# Substitutions in a nanobody against a peptidylprolyl isomerase

Target, a eukaryotic peptidylprolyl isomerase: MGVTVQQITPGNGQTYPKKGQVVVVHYTGTLENGQKFDSSRDRGQPFKFRIGHQEVIKGWDEGVAKMSIGERAILTCSPDYGYGAIGYPGVIPPNAKLIFDVELIKLE

Starting nanobody (VHH): DVQLVESGGGLVQPGGSLRLSCAASGFIFSLAVMGWFRQAPGKEREFIGSIRASNGRTFYAVSEKGRFTISRDNSKNTLYLQMNSLRPEDTAVYYCAAKLFIARLYYDYWGQGTLVTVSS

Predicted starting complex, target first:
Amino acid sequence: MGVTVQQITPGNGQTYPKKGQVVVVHYTGTLENGQKFDSSRDRGQPFKFRIGHQEVIKGWDEGVAKMSIGERAILTCSPDYGYGAIGYPGVIPPNAKLIFDVELIKLE
Amino acid sequence: DVQLVESGGGLVQPGGSLRLSCAASGFIFSLAVMGWFRQAPGKEREFIGSIRASNGRTFYAVSEKGRFTISRDNSKNTLYLQMNSLRPEDTAVYYCAAKLFIARLYYDYWGQGTLVTVSS
């Protein structure tokens, strides 16, 4: 399984993203060793993307779709559901497992 | 609105140097990943390298290692490309690009480019 979703805070349990909707999230991403590589919370600005359209890594397209509005969860993405063997030079090493603390704020 | 404006291009002799600048606005520059690309006539756009503005960490395409240096000045929201030992093969339009969130898979914003011509 390429992404696991471990709930921290339940959402409304009713409203889930559908392919093509714009989702609004806060996230903090860390490497397996605990190093933070990015956070929308540090910017004070939520991140928006169109789910299911490969605007983000595969782990997010699949993982965030399993969250309801208001949910906060830990998404753990295997490398093939993240940045793969190439990684993201200077930011994500090759073959990295990625851990995201994601809060689904709303759909737009 | 996000804007990226390149400058510093021009005509230079082989072996010469140029410093390109990219003035950025409309986003938190210090939190972005900035990149340089180029496109020679009749060729595909080629990645030169990138810099993570928050910590200055750079990555270069192997073919450009040693001749080009990427830097930035967070207080001026400006990205730089220092090009040394220029060759006619470096003739291209040079583009600045920005990725505002690491979670996004592609560079979201692009400048219009600045032309560098290396010719005797």
């Amino acid at each position: 399984m390429g992404v696991t979703v471990q709930q921290i805070t339940p959402g409304n349990g009713q409203t889930y993203p559908k392919k093509g909707q714009v989702v609004v999230v806060h996230y903090t991403g860390t490497l397996e060793n605990g190093q933070k590589f990015d956070s929308s919370r540090d910017r004070g600005q939520p991140f928006k993307f169109r789910i299911g359209h490969q605007e983000v890594i595969k782990g997010w397209d699949e993982g965030v779709a399993k969250m309801s509005i208001g949910e906060r969860a830990i998404l753990t993405c295997s490398p093939d559901y993240g940045y793969g063997a190439i990684g993201y030079p200077g930011v994500i090493p090759p073959n990295a497992k990625l851990i995201f603390d994601v809060e689904l704020i709303k759909l737009e | 609105d996000v804007q990226l404006v390149e400058s510093g291009g021009g005509l230079v002799q082989p072996g010469g140097s140029l410093r390109l600048s990219c003035a950025a606005s409309g986003f938190i520059f210090s939190l972005a990943v900035m990149g340089w690309f180029r496109q020679a006539p009749g060729k595909e756009r080629e990645f030169i390298g990138s810099i993570r503005a928050s910590n200055g960490r750079t990555f270069y395409a192997v073919s450009e290692k040693g001749r080009f240096t990427i830097s930035r000045d967070n207080s001026k929201n400006t990205l730089y490309l220092q090009m040394n030992s220029l060759r006619p093969e470096d003739t291209a339009v040079y583009y600045c690009a920005a990725k505002l969130f690491i979670a996004r898979l592609y560079y979201d914003y692009w400048g219009q480019g600045t032309l560098v011509t290396v010719s005797s």

All structures and binding outcomes here are computed predictions, not assay measurements. Numbering is sequential along each chain and follows no antibody scheme.

The target site is a hydrophobic pocket lined by Y27, F47, V56, I57, W60, Y83 and F100, bordered by charged D38, R43 and E55 and the Y88–I92 loop. The binder inserts CDR3, with CDR1 and CDR2 at the rim. Each candidate is made from and compared with the parent, the best design so far.

## L31E and A103L

The L31E/A103L variant is predicted to bind about as well as the parent. In CDR3, L103 extends alanine's contacts to target V56, I57 and F100. In CDR1, E31 still rests against target R43 but loses the backbone hydrogen bond to it. The effects may cancel, and neither substitution is kept.

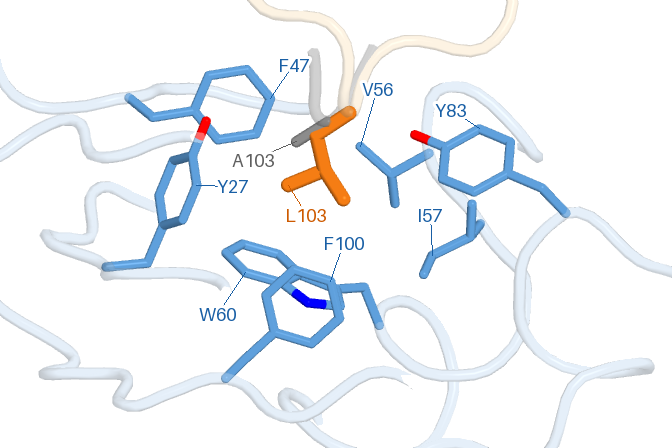
A103L among target Y27, F47, W60 and F100, with the old side chain gray, the new one orange and target residues blue. Here and below, any dashes link polar atoms that lie close in one sampled model; the discussion ignores those that don't recur across predictions.

## L105N and Y107E

With L105N and Y107E in place, the binder is predicted to underperform the parent. L105 lies against target E55, V56, I57 and Y83, while Y107 only grazes target Y88. The candidate cannot be placed reliably, but polar asparagine plausibly suits leucine's largely hydrophobic patch poorly.

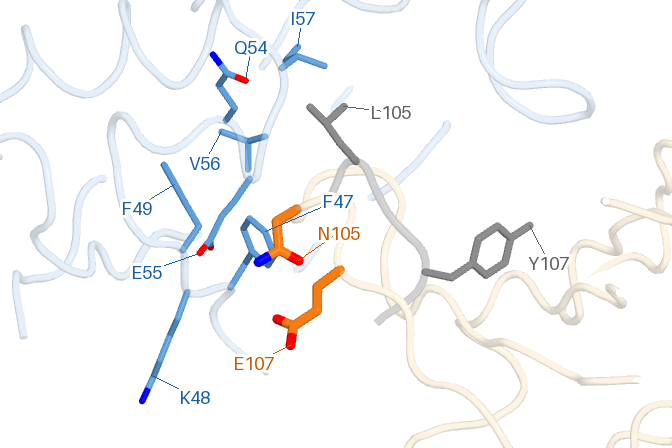
L105N and Y107E overlaid on the parent's pose, near target E55, V56 and I57.

## L100Y and F101Q

If L100Y and F101Q are made, predicted binding is poorer. The parent's L100 backbone bonds to target R43, and F101 contacts target Y27, S40, R43, Q45 and F47. No dependable pose emerges. Glutamine may give up the ring's packing without offering a charge to pair with R43.

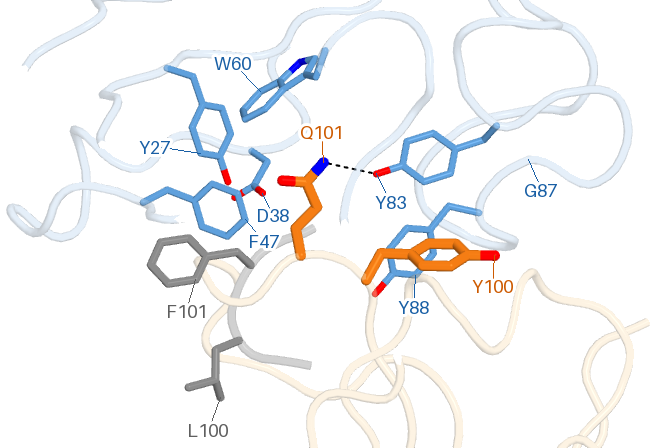
F101Q and L100Y with target Y27, D38, F47 and Y88.

## I102N and A103Y

With I102N and A103Y, binding is expected to decrease. I102 sits against target D38, Y88 and V91, and A103 points toward target Y27, F47 and W60. The new geometry is uncertain: asparagine may lose hydrophobic contact, and tyrosine may crowd the pocket.

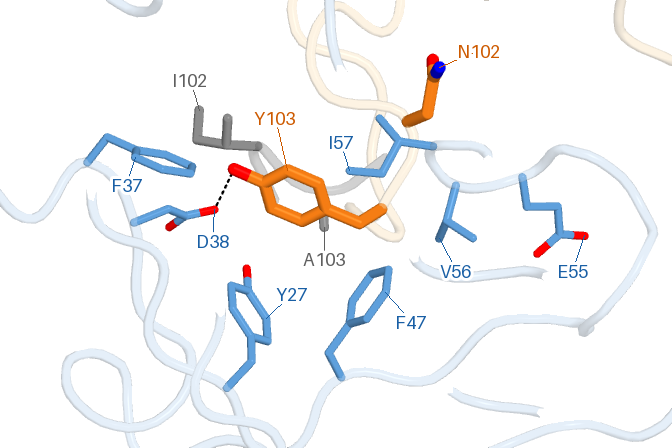
A103Y and I102N with target Y27, F37, D38 and F47.

## F101D and R104Y

The F101D/R104Y variant is predicted to be far better able to bind, and becomes the parent. D101 keeps phenylalanine's contacts with target Y27 and F47, adding a hydrogen bond to Y27 and a salt bridge with target R43. These may outweigh repulsion from nearby target D38.

Y104 lies against target F47 and E55, giving up arginine's salt bridge to E55 and its bond to the target K48 backbone. Binder A103 gains a backbone hydrogen bond with target I57, while binder K99 loses its bond to target Y88. The aspartate's polar contacts are a plausible cause of the gain, though neither substitution is tested alone.

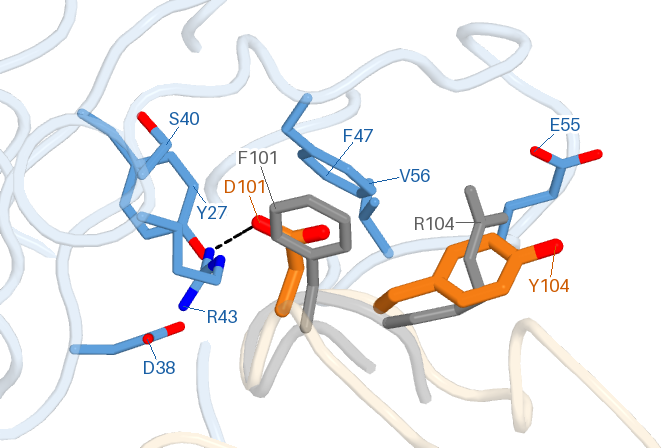
F101D and R104Y with target Y27, D38, R43, F47 and E55.

## Y104F and Y107F

With Y104F and Y107F, the modelled binder falls far short of the parent. Each removes only a hydroxyl, one from the ring beside target F47 and E55, the other from the ring near target Y88. There is no trustworthy pose, and the parent's contacts do not explain so large a loss.

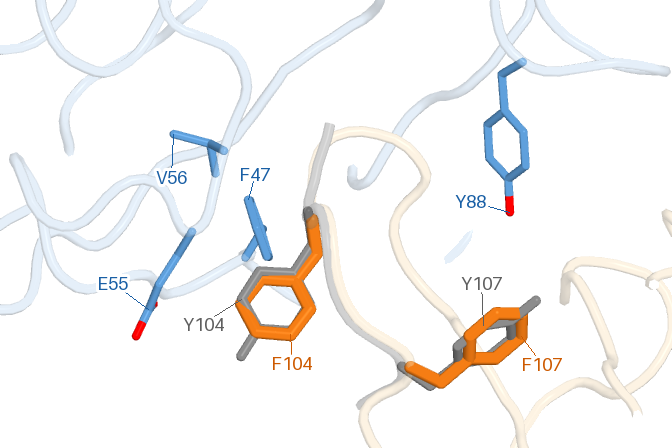
Y104F and Y107F with target F47, E55, V56 and Y88.

## R57T and Y104T

If R57T and Y104T are made, binding is expected to be much poorer. Binder R57 in CDR2 touches target G90, and Y104 covers target F47 and E55. Threonine may be too short for either role, although the candidate's placement is unresolved.

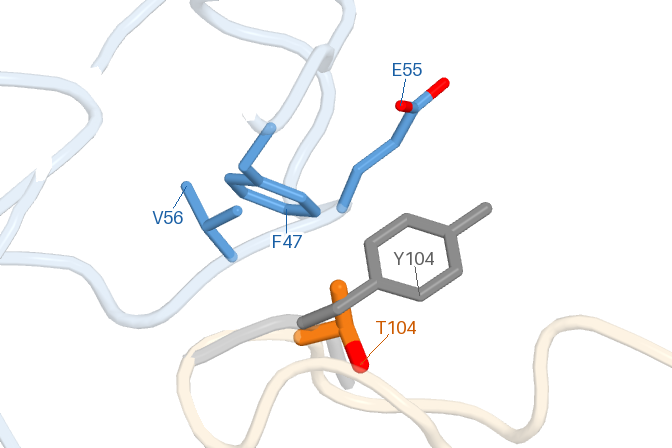
Y104T beside target F47, E55 and V56.

## V33A and D101Y

Once V33A and D101Y are introduced, predicted binding drops sharply, with no reliable pose. Alanine shortens a CDR1 side chain that meets target Y88 in the starting design. Tyrosine cannot reproduce D101's salt bridge to target R43, a plausible contributor to the drop.

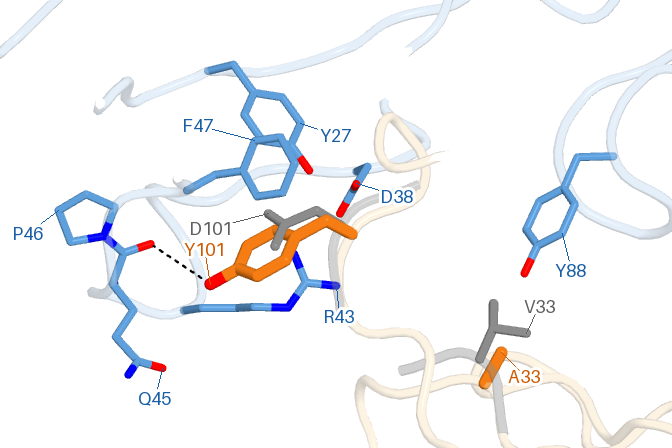
D101Y and V33A with target Y27, R43, F47 and Y88.

## I28M and L100H

The I28M/L100H variant is predicted to be far less able to bind. M28 only brushes target R43, where isoleucine packs more closely. H100 keeps leucine's backbone bond to R43 and adds packing there. Elsewhere, binder L31 loses target D42, and binder I102 loses target F37. These modest shifts hardly account for the size of the decline.

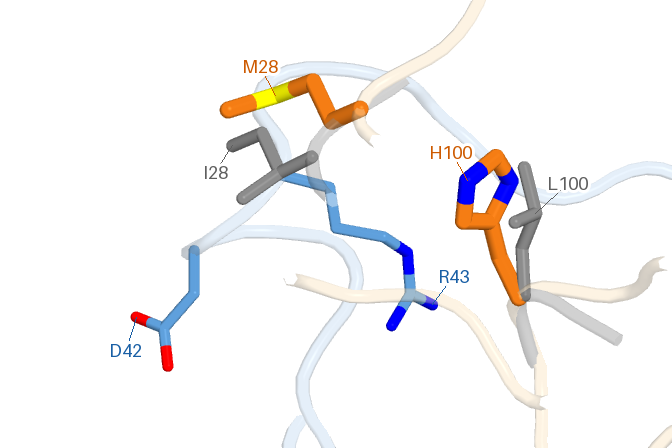
L100H and I28M beside target D42 and R43.

## F59I and D101M

With F59I and D101M in place, the binder is computed to underperform the parent by a wide margin. No firm pose is available. Isoleucine removes the CDR2 ring resting on target P89, and methionine lacks the carboxylate that engages target Y27 and R43, so either could contribute.

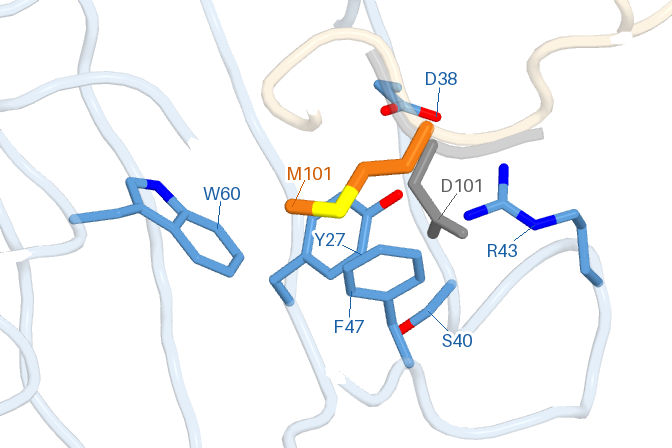
D101M among target Y27, D38, R43 and F47.

## L100W and A103Y

If L100W and A103Y are made, modelled binding is far poorer. In the parent, the backbones of L100 and A103 bond to target R43 and I57 respectively, and alanine touches target W60. Two bulky rings may keep CDR3 from seating, but the resulting arrangement is uncertain.

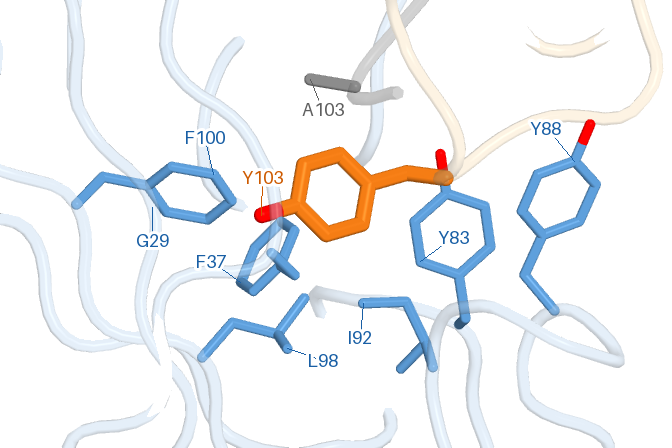
A103Y overlaid on the parent's pose, with target F37, Y83, I92 and F100.

## N55T and A103L

With N55T and A103L, binding is expected to increase, and both carry forward. Binder T55 makes no steady contact, whereas asparagine skims target G90. L103 keeps the contact with target W60 and adds Y27, F47 and V56, while its backbone bond moves from target I57 to Y83. Fuller pocket filling is the likely reason, although A103L brings no net gain alongside L31E in the starting background.

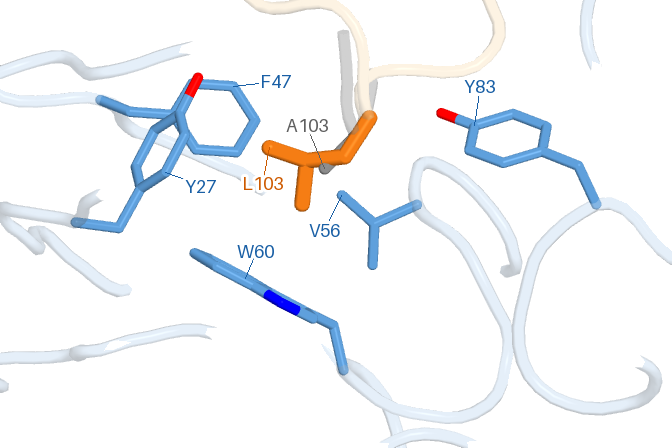
A103L among target Y27, F47, V56, W60 and Y83.

## V33F and I102Y

The V33F/I102Y variant is predicted to bind far less well. V33 lightly touches target Y88 and V91. I102 fits against both, with its backbone bonded to target D38 and Y83. Two aromatic rings may overfill this shared space, though no clear pose confirms it.

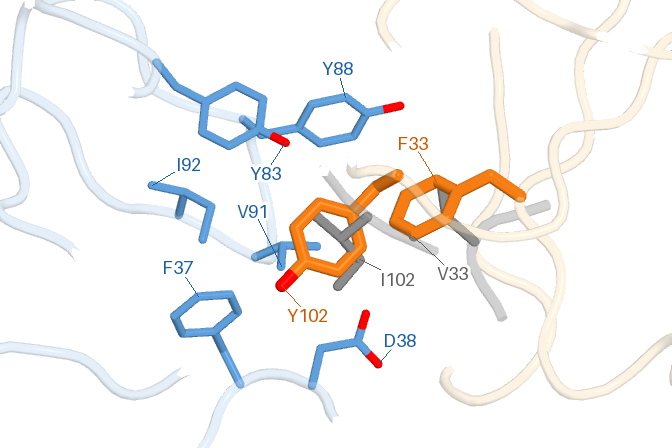
I102Y and V33F with target D38, Y83, Y88 and V91.

## I28D and T55K

With I28D and T55K, the binder is predicted to trail the parent badly and has no settled placement. Aspartate replaces the isoleucine lying against target R43, and lysine adds charge where threonine has no stable contact. An acid near R43 is evidently no guarantee of improvement.

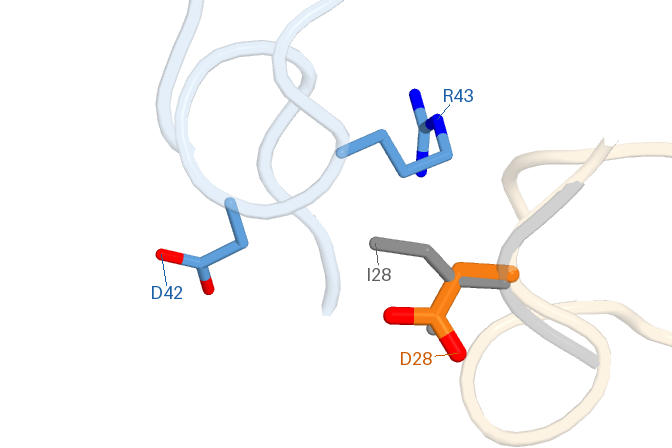
I28D overlaid on the parent's pose, beside target D42 and R43.

## L103V and L105G

If L103V and L105G are made, binding is expected to be poorer. V103 touches target F47, W60 and F100 but loses Y27, V56 and the bond to Y83. G105 keeps its backbone bond with target E55 but loses leucine's packing against E55 and V56. Reduced packing probably explains the decline.

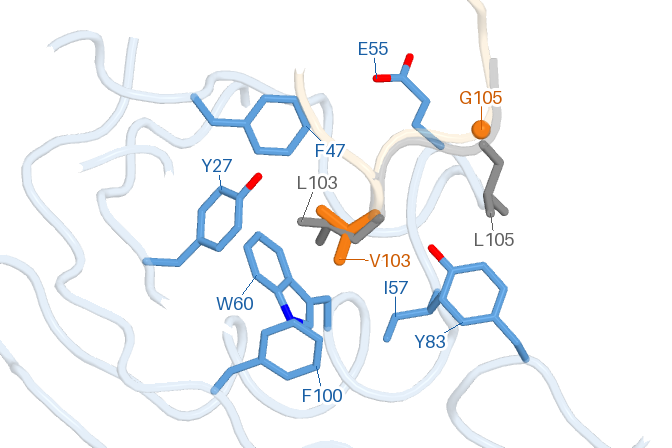
L103V and L105G with target F47, E55, W60 and F100.

## R52V and L103M

Once R52V and L103M are introduced, predicted binding falls steeply. In CDR2, V52 still touches target V91 but loses arginine's hydrogen bond to the target F37 backbone. M103 reaches target F100 while losing V56 and the bond to Y83. Binder I28, L31 and K99 also shed contacts, suggesting a looser fit around the rim.

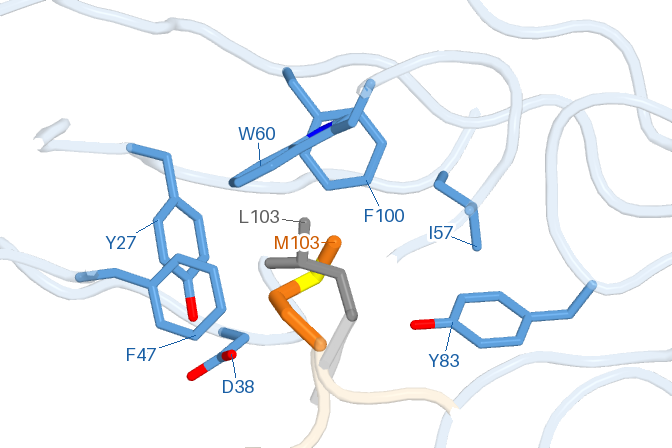
L103M among target Y27, F47, W60 and F100.

## L103P and Y104R

The L103P/Y104R variant is predicted to be better able to bind, and both substitutions are kept. P103 nestles against target Y27, W60 and F100, giving up leucine's contacts with F47 and V56 but restoring the backbone bond with target I57. Proline plausibly suits an enzyme that acts on prolyl bonds.

R104 keeps tyrosine's contact with target F47 and regains the E55 salt bridge and the bond to the K48 backbone. Its own backbone also bonds to target Y83. Either substitution, or both, may drive the gain.

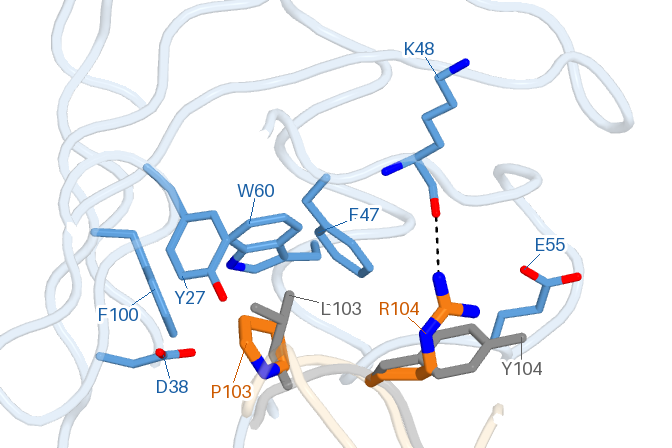
L103P and Y104R with target Y27, K48, E55, W60 and F100.

## The resulting design

The best design carries N55T, F101D and A103P. It ranks far above the start in predicted binding, with a confidently modelled interface.

Final sequence: DVQLVESGGGLVQPGGSLRLSCAASGFIFSLAVMGWFRQAPGKEREFIGSIRASTGRTFYAVSEKGRFTISRDNSKNTLYLQMNSLRPEDTAVYYCAAKLDIPRLYYDYWGQGTLVTVSS

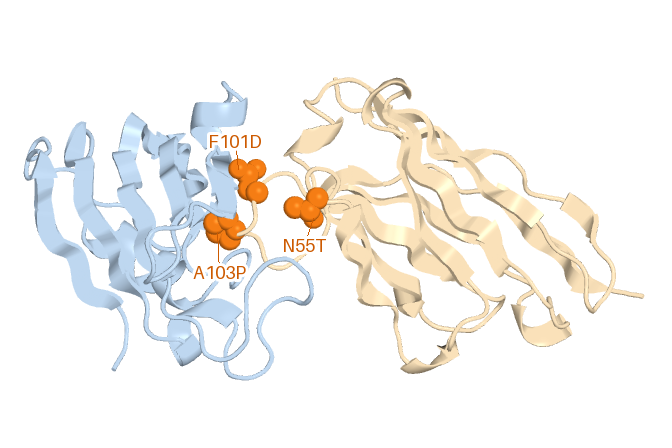
The whole final complex, with the target pale blue, the binder pale orange and side chains that differ from the start as orange spheres.

## What this target wants from a binder

The predictions favor an interface carried by binder positions 101–105, although paired substitutions make each preference an inference. At 101 they favor aspartate, which engages target Y27 and R43. At 103, proline fits the aromatic pocket and leucine is also accommodated. Aliphatic I102 and L105 cover the flanking hydrophobic patches while their backbones hydrogen-bond to the target. Position 104 takes arginine or tyrosine against target F47 and E55, with arginine accompanying proline in the best design.

Around the rim, the predictions favor keeping binder I28, L31 and L100 beside target R43, and binder R52, R57 and F59 along target P89–V91. Candidates fare worse when they put tyrosine at 102 or 103, replace D101 with a neutral residue, put phenylalanine or threonine at 104, or strip the hydrophobic side chain from 102 or 105.